# Side-chain changes in a minibinder against a HicB family protein

A tyrosine on a strand, just beyond a run of four glycines, is the landmark of this site on a HicB family protein from Pseudomonadota. An acidic turn bearing an isoleucine and a long helix complete most of the surface.

Target sequence: MAGGEMDIDGFKATVAFDPEIGLFRGEFLGIGGGGDFYAASEEELEREGRLSLRTYLELCAENGIDPRSREPGTPGAGGT

Starting 74-residue minibinder: HKLVSEERFLKELRKVAKKYGREKVLKVLKLIRERFGPPAPMFDPESRSYIIQGPKGAITEEELKEIIREALRQ

Computed backbone of the complex, before any changes:
């Protein structure tokens, strides 16, 4: 029902509340396939989003992936 | 096994919230993050639905059930 946006370390996320669960859900924009976060209050949302983002970025770094790109594809499939 | 769709995933979390409260849902979500990394919905062309994909793998229906059981035990 409620909706909004937030910025975490230069990454924009959408935020919505799910009343059937009772939690806020955050989804990062422009990140290839990860980083969703959940919190019980708006005060916790930034902390949970930062944790989620940092964990995702660490995994991207481990795999040599730019988190702002869509590079999970099949690099051997004829082009890249 | 069958990958969980986003629709099914949310339905299961809503069931947990209704029966056991949102704190149990948070526990489920923490276990998912630990096993799969922070996930997001991703379109799966083979099933033509959105699935729940983490950096360390996509979540199956059976894995979701196991994680929910684990969260409820603790």
């Amino acid at each position: 029902m409620a909706g909004g946006e937030m910025d975490i370390d230069g990454f924009k996320a959408t935020v919505a509340f799910d009343p059937e669960i009772g939690l806020f859900r955050g989804e990062f924009l422009g990140i290839g396939g990860g980083g969703d976060f959940y919190a019980a209050s708006e005060e916790e949302l930034e902390r949970e989003g930062r944790l989620s983002l940092r964990t995702y970025l660490e995994l991207c770094a481990e795999n040599g992936i730019d988190p702002r790109s869509r590079e999970p594809g099949t690099p051997g499939a004829g082009g890249t | 096994h069958k990958l969980v769709s986003e629709e099914r995933f949310l339905k299961e979390l809503r069931k947990v919230a209704k029966k056991y409260g949102r704190e149990k849902v948070l526990k489920v979500l923490k276990l998912i993050r630990e096993r799969f990394g922070p996930p997001a919905p991703m379109f799966d062309p083979e099933s033509r639905s959105y699935i729940i994909q983490g950096p360390k793998g996509a979540i199956t229906e059976e894995e979701l059930k196991e994680i929910i059981r684990e969260a409820l035990r603790q």

All structures and binding effects described here come from calculation, not experiment.

Initially, the binder's first two helices cover target Ile21, Leu23 and Tyr38, while its following loop and first strand meet the glycine run and the target helix. Each step modifies the working design, the best so far, and is compared with it.

## Step 1: Glu6Lys, Arg22Lys and Pro41Ala

In the binder, Glu6 (first helix) pairs with target Arg25, and Arg22 (second helix) hydrogen-bonds to the backbone of target Gly22. Pro41 (first strand) only grazes the target. Predicted affinity rises, and all three changes are kept.

The binder shifts: Lys6 pairs with target Glu27, Lys22 rests on target Leu23, and Ala41 bonds backbone to backbone with target Gly34. Replacing proline frees an amide for strand pairing, a plausible benefit, although no change is isolated.

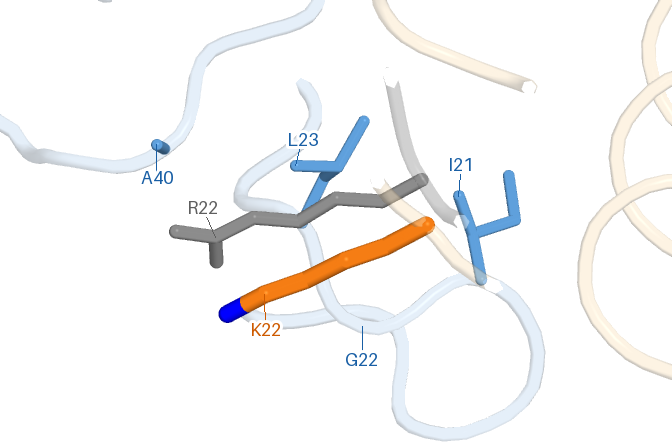
Arg22Lys, with the old side chain gray, the new one orange, and target Ile21, Gly22, Leu23 and Ala40 blue. The close-ups each come from a single predicted structure, whose polar contacts are dashed; some don't hold up in repeat predictions, and the text doesn't count them.

## Step 2: Met42Phe

Binder Met42, in the first strand, lies against target Tyr56 and Leu59. Phenylalanine is disfavored by the calculation, so methionine stays. The ring keeps both partners and also reaches target Cys60 and Asn63. These contacts do not explain the loss, though a flexible chain may fit more easily.

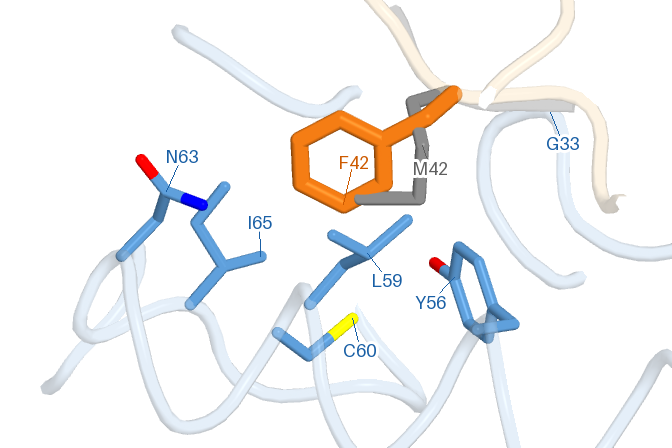
Met42Phe beside target Tyr56, Leu59, Cys60 and Asn63.

## Step 3: Leu10Pro, Arg14Glu and Leu26Ala

In the binder's first helix, Leu10 touches target Arg25, and Arg14 forms salt bridges with target Asp18 and Glu20. Its second-helix Leu26 meets target Leu23. The variant comes out behind in the prediction and is dropped.

Glu14 puts negative charge near target Asp18, while Pro10 and Ala26 make little or no contact. Repulsion, lost packing and a proline-strained helix could all contribute.

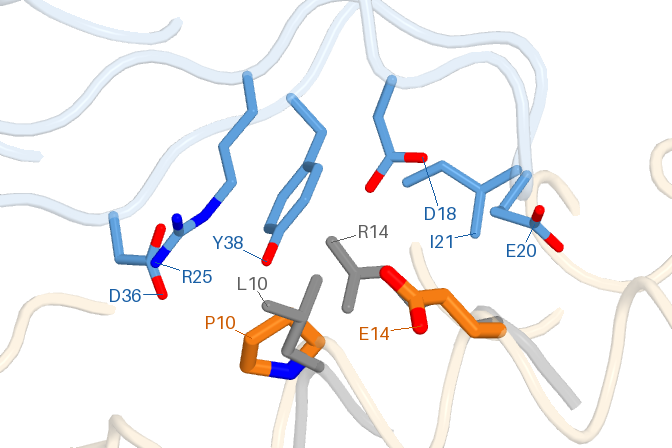
Arg14Glu and Leu10Pro with target Asp18, Glu20, Ile21 and Arg25.

## Step 4: Phe43Tyr

Binder Phe43, in the first strand, leans on target Pro72. Predicted affinity is essentially unchanged, and phenylalanine is retained. Tyrosine only brushes target Gly32 and Pro72, suggesting that close packing here matters little.

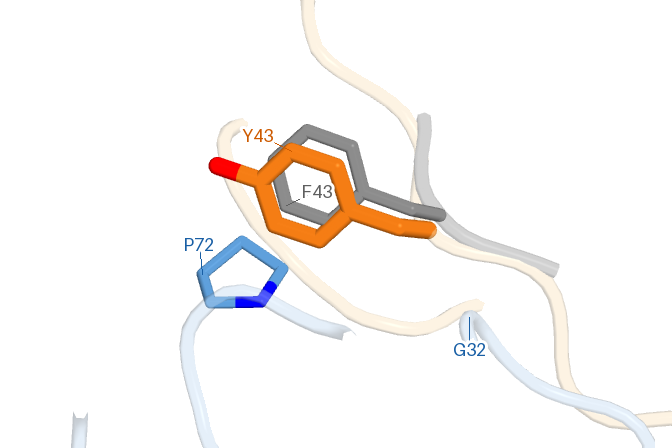
Phe43Tyr near target Gly32 and Pro72.

## Step 5: Arg14Pro and Gln53Arg

Binder Arg14 bridges target Asp18 and Glu20, and Gln53 of the binder's second strand touches target Leu59. Predicted affinity falls, and neither change is kept.

Pro14 still meets target Ile21 but loses both salt bridges, whereas Arg53 remains on target Leu59. Lost charge pairing and a disturbed helix are likely costs, though Arg53 may share responsibility.

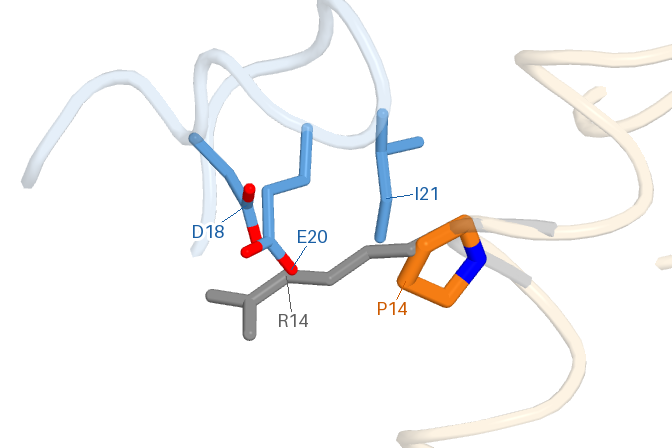
Arg14Pro facing target Asp18, Glu20 and Ile21.

## Step 6: Lys6Arg and Ile52Phe

Binder Lys6 pairs with target Glu27 and lies against target Asp36, which the binder's second-strand Ile52 scarcely reaches. The calculation disfavors the pair, and the working design stands.

Arg6 now forms a salt bridge with target Asp36, Phe52 presses on that same residue, and binder Leu10 leaves target Arg25. Crowding a carboxylate with a nonpolar ring may be costly, but the cause is unresolved.

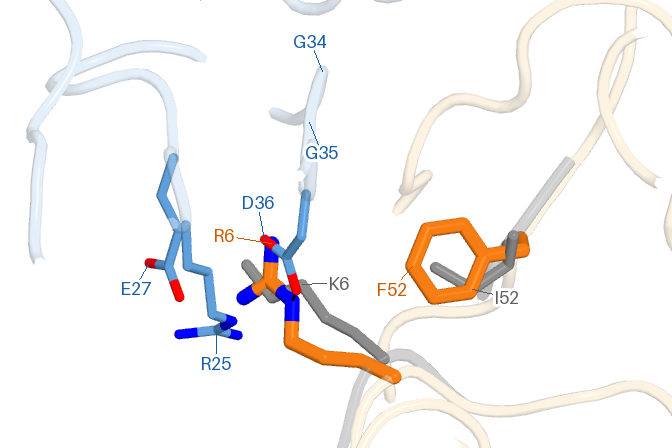
Lys6Arg and Ile52Phe around target Arg25, Glu27 and Asp36.

## Step 7: Phe9Tyr, Arg14His and Phe43Met

Binder Phe9, in the first helix, contacts target Tyr38; Arg14 holds the target's acidic pair, and Phe43 touches target Pro72. This combination falls behind in the prediction and is set aside.

Tyr9 loses steady contact, and Met43 only skims target Gly32. His14 hydrogen-bonds to target Asp18 and Glu20, but a mostly neutral ring probably replaces arginine's charge poorly. Its share of the loss is unknown.

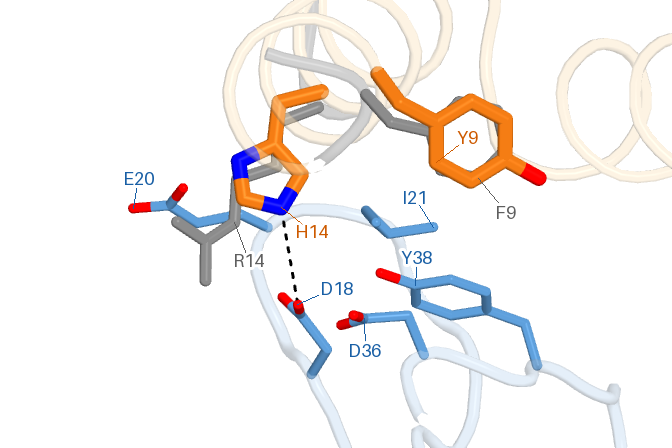
Arg14His and Phe9Tyr with target Asp18, Glu20, Ile21 and Tyr38.

## Step 8: Lys22Phe, Phe43Leu and Ile52Val

Binder Lys22 rests on target Leu23, Phe43 on target Pro72, and Ile52 lightly on target Asp36. Predicted affinity falls, so the changes are discarded.

Leu43 and Val52 make no lasting contact. Phe22 turns to target Ile21, while binder Val25 loses target Ile21 and Leu23. The ring may be displacing useful packing instead of adding to it.

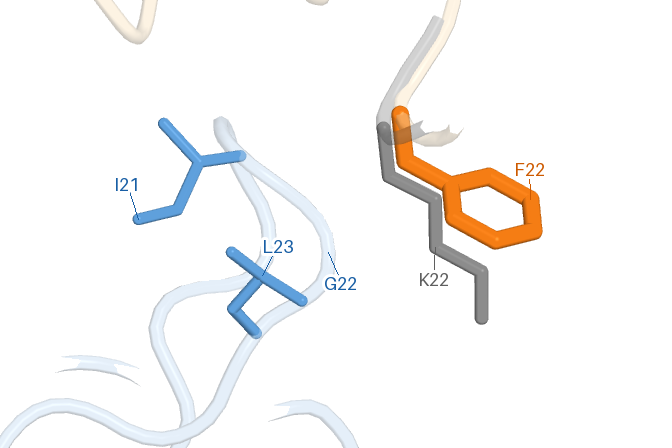
Lys22Phe beside target Ile21, Gly22 and Leu23.

## Step 9: Leu13Ile

Binder Leu13, in the first helix, sits against target Tyr38. The prediction is about level, and leucine stays. Isoleucine keeps that contact and adds target Ile21, so the two similarly sized nonpolar chains appear interchangeable here.

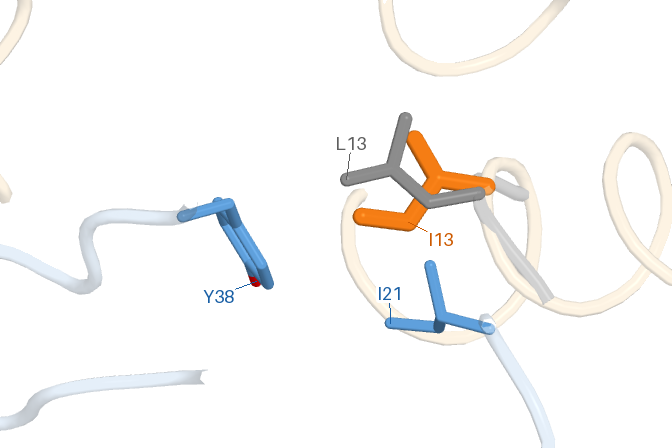
Leu13Ile with target Ile21 and Tyr38.

## Step 10: Ala40Arg

Binder Ala40, in the first strand, nestles against Thr55 and Tyr56 of the target helix. Predicted affinity falls sharply, and the change is rejected.

Arginine instead hydrogen-bonds to the backbone of target Ile31 and Gly33. The binder moves, and its Lys6, Phe9 and Leu10 lose packing contacts. The long side chain probably cannot fit where the methyl group sat.

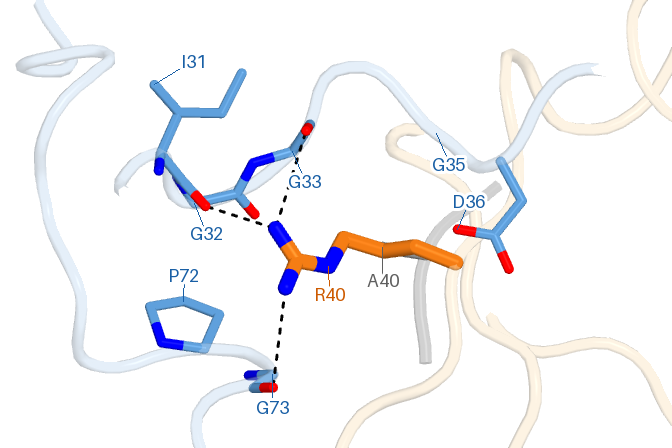
Arg40 replacing Ala40 near target Ile31, Gly32, Gly33 and Gly35, with the old binder laid onto the new pose.

## Step 11: Ala40Thr

The same binder alanine, against target Thr55 and Tyr56, becomes threonine. The calculation favors this change, which enters the working design.

Thr40 preserves the packing and hydrogen-bonds to both the side chain and backbone of target Ser52. Binder Ala41 gains a backbone bond to target Gly35, although binder Phe9 leaves target Tyr38. A compact hydroxyl-bearing residue seems to satisfy polar partners without crowding them.

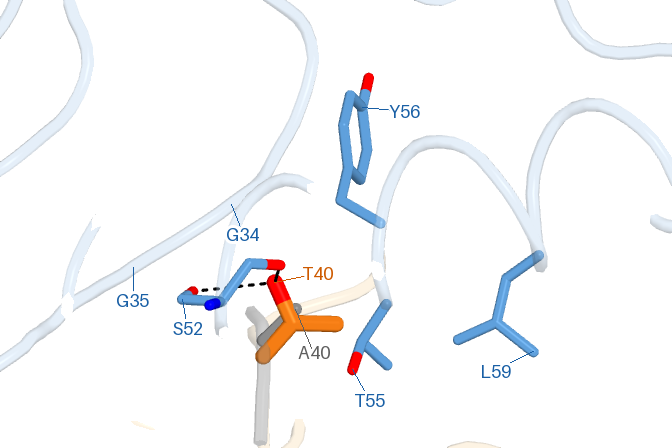
Ala40Thr among target Gly35, Ser52, Thr55 and Tyr56.

## Step 12: Leu13Ile and Pro55Ile

Binder Leu13 contacts target Tyr38, and Pro55, in a binder loop, contacts target Thr55. The variant comes out far behind in the prediction and is dropped.

In a shifted pose, Ile55 lies on target Tyr56, Leu59, Cys60 and Ile65, and Ile13 moves to target Ile21. Binder Lys6 loses its salt bridge to target Asp36. Because Leu13Ile alone is neutral in the earlier design, replacing the loop's rigid proline is the likelier cause.

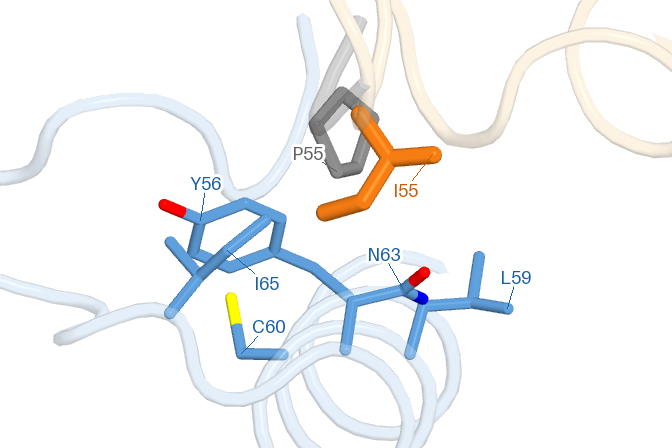
Pro55Ile near target Tyr56, Leu59, Cys60 and Ile65, with the old binder laid onto the new pose.

## Step 13: Thr40Leu

Binder Thr40 hydrogen-bonds to target Ser52 and touches target Thr55 and Tyr56. With leucine, predicted affinity falls steeply, so threonine remains.

Leu40 spreads onto target Gly34 and Leu59 but lacks the hydrogen bonds. Binder Pro38 and Pro39 also lose their backbone bonds to target Thr55 and Ser52. Extra bulk apparently disrupts a closely fitted polar network.

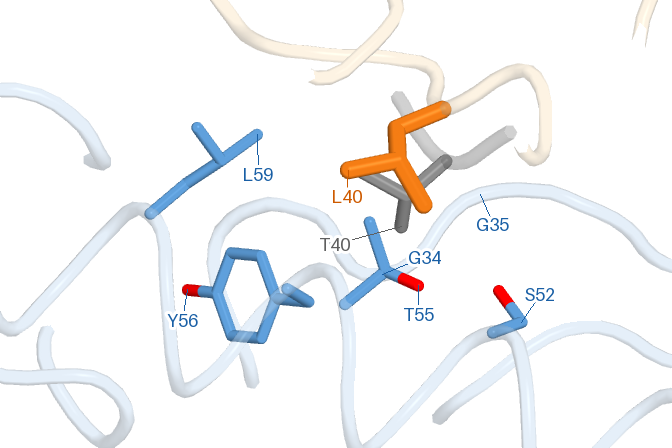
Thr40Leu among target Gly34, Ser52, Thr55, Tyr56 and Leu59.

## Step 14: Pro39Ile and Gln53Glu

Binder Pro39, in the loop before the first strand, bonds through its backbone to target Ser52, and Gln53 touches target Leu59. The pair comes out ahead in the prediction and is carried forward.

Both new residues keep those contacts. Elsewhere, binder Tyr50 gains a hydrogen bond to the backbone of target Gly32, and binder Lys22 reaches target Gly22. A subtle resettling may help, but the contacts at the changed positions do not explain the gain.

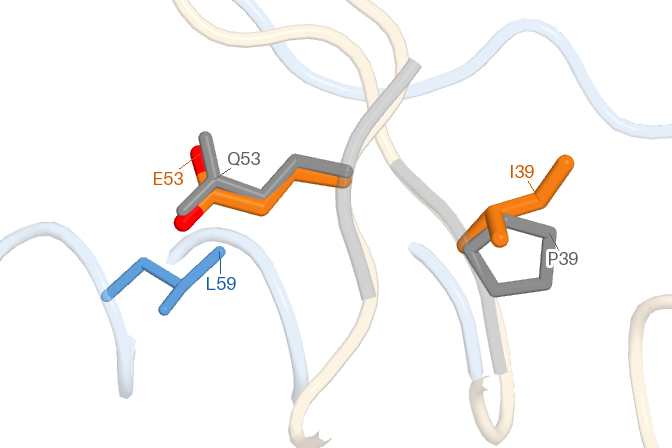
Gln53Glu and Pro39Ile, shown with target Leu59.

## Step 15: Phe43Met

Binder Phe43 now only grazes target Pro72. The calculation shows no clear preference, and phenylalanine stays. Methionine sits more firmly on that proline, again suggesting that this contact contributes little.

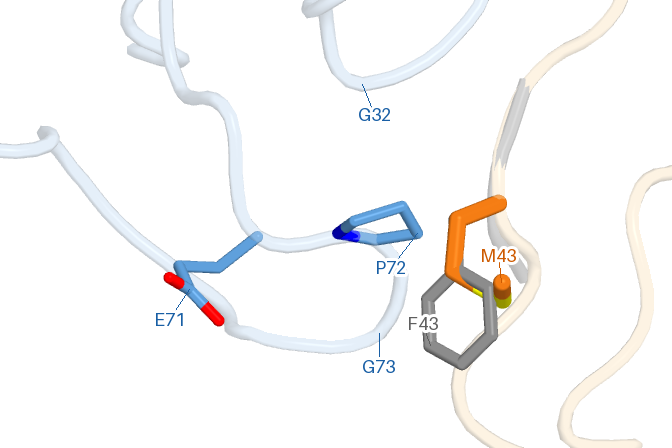
Phe43Met near target Gly32, Glu71, Pro72 and Gly73.

## Step 16: Pro38Arg

Binder loop residue Pro38 lies on target Leu51 and bonds through its backbone to target Thr55. Arginine is disfavored by the calculation and is not adopted.

Both contacts survive, but binder Thr40 and Tyr50 lose hydrogen bonds to the backbones of target Gly35 and Gly32, respectively. Proline may hold the loop in a shape that supports these bonds.

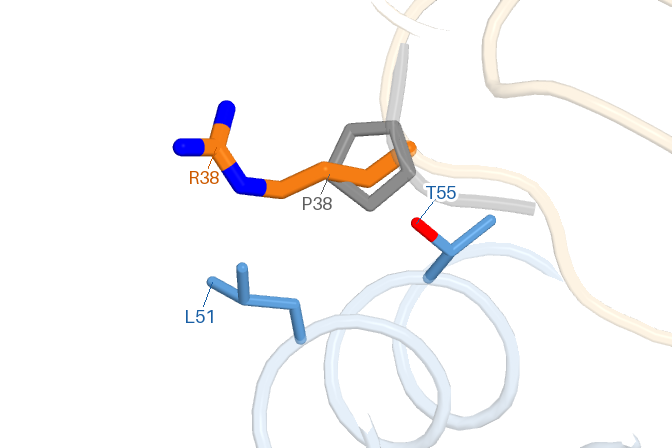
Pro38Arg beside target Leu51 and Thr55.

## Step 17: Lys6Asn and Pro55Ala

Binder Lys6 pairs with target Asp36, and Pro55 rests on target Thr55. Predicted affinity falls, leaving the working design as it is.

Both replacements make only glancing contact. Hydrogen bonds from binder Thr40 to target Ser52 and from binder Ala41 to target Gly35 also disappear. Lost charge, a looser loop or both could be responsible.

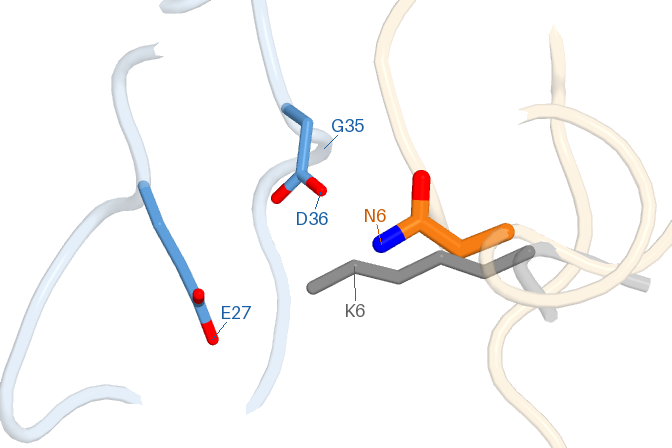
Lys6Asn near target Glu27, Gly35 and Asp36.

## Step 18: Arg33Pro, Ala41Gln and Phe43Tyr

Binder Arg33, in the second helix, forms a salt bridge with target Glu48. Ala41 pairs with the backbone of target Gly34 and Gly35, and Phe43 brushes target Pro72. The calculation strongly disfavors the set, which is discarded.

The pose shifts, Pro33 and Tyr43 have no steady partner, and Gln41 loses the backbone pairing. Since tyrosine at position 43 is tolerated earlier, the helical proline and the bulkier strand residue are the main suspects.

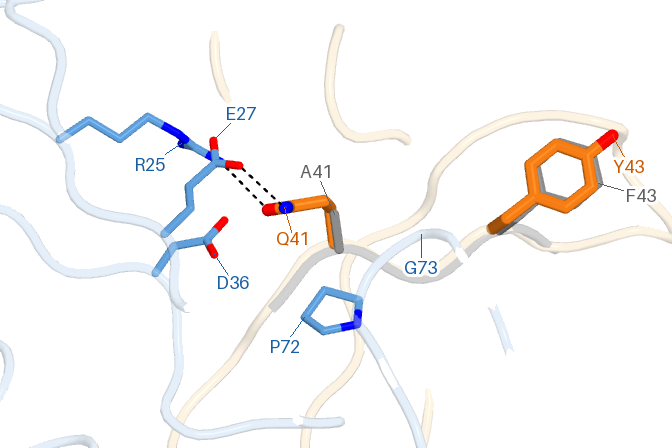
Ala41Gln and Phe43Tyr near target Glu27, Asp36 and Pro72, with the old binder laid onto the new pose.

## Step 19: Arg14Val and Ala17Asp

In the binder's first helix, Arg14 bridges target Asp18 and Glu20, and Ala17 touches target Ile21. Predicted affinity falls by a wide margin, and neither change is kept.

Val14 retains packing but no salt bridges, Asp17 hardly reaches target Glu20 and Ile21, and binder Val25 loses target Ile21. Removing a positive charge while adding a negative one probably suits this acidic turn badly.

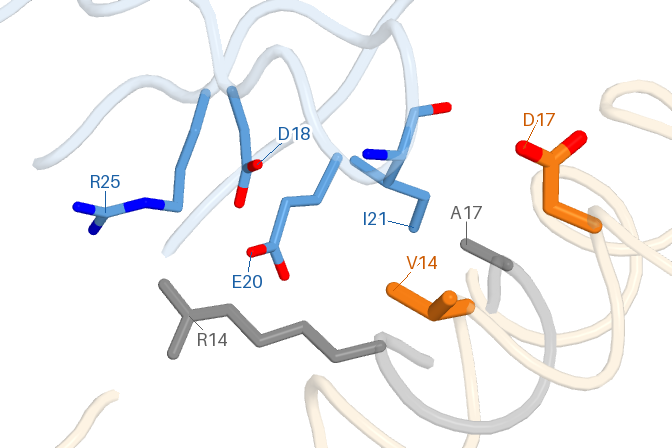
Arg14Val and Ala17Asp facing target Asp18, Glu20, Ile21 and Arg25.

## The design with Glu6Lys, Arg22Lys, Pro39Ile, Ala40Thr, Pro41Ala and Gln53Glu

The best design overall emerges from step 14 and includes the changes from steps 1 and 11. It comes out far ahead of the start in the prediction, and its interface is modelled with confidence.

Final sequence: HKLVSKERFLKELRKVAKKYGKEKVLKVLKLIRERFGPITAMFDPESRSYIIEGPKGAITEEELKEIIREALRQ

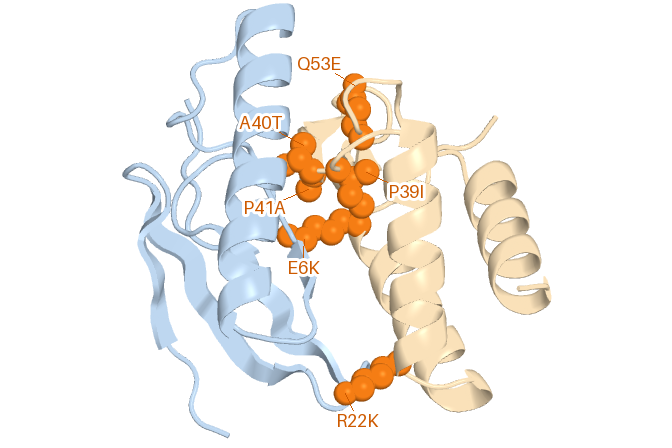
The final complex, with the target pale blue, the binder pale orange, and side chains that differ from the start as orange spheres.

## What this target wants from a binder

The predictions favor a close-fitting strand at the target's glycine run. The clearest preference is for threonine at binder position 40, bonded to target Ser52; alanine does less well, and leucine and arginine far less. Beside it, binder Ala41 pairs with the glycine backbone, and Met42 suits target Tyr56 and Leu59 better than phenylalanine does. Proline is preferred over arginine at binder position 38 and is probably worth keeping at 55.

On the binder helices, the favored design sets Lys6 against target Asp36, Arg14 against target Asp18 and Glu20, and Arg33 against target Glu48. Nonpolar binder residues 13, 17, 25, 26 and 29 cover target Ile21, Leu23 and Tyr38. These preferences are less certain, resting mainly on contacts and combined changes. Binder positions 13 and 43 tolerate similar side chains.

The predictions argue against bulk at binder position 40 and probably 41, acidic residues facing the acidic turn, and prolines within the helices. They favor preserving hydrogen bonds and charge pairs over simply touching more of the target.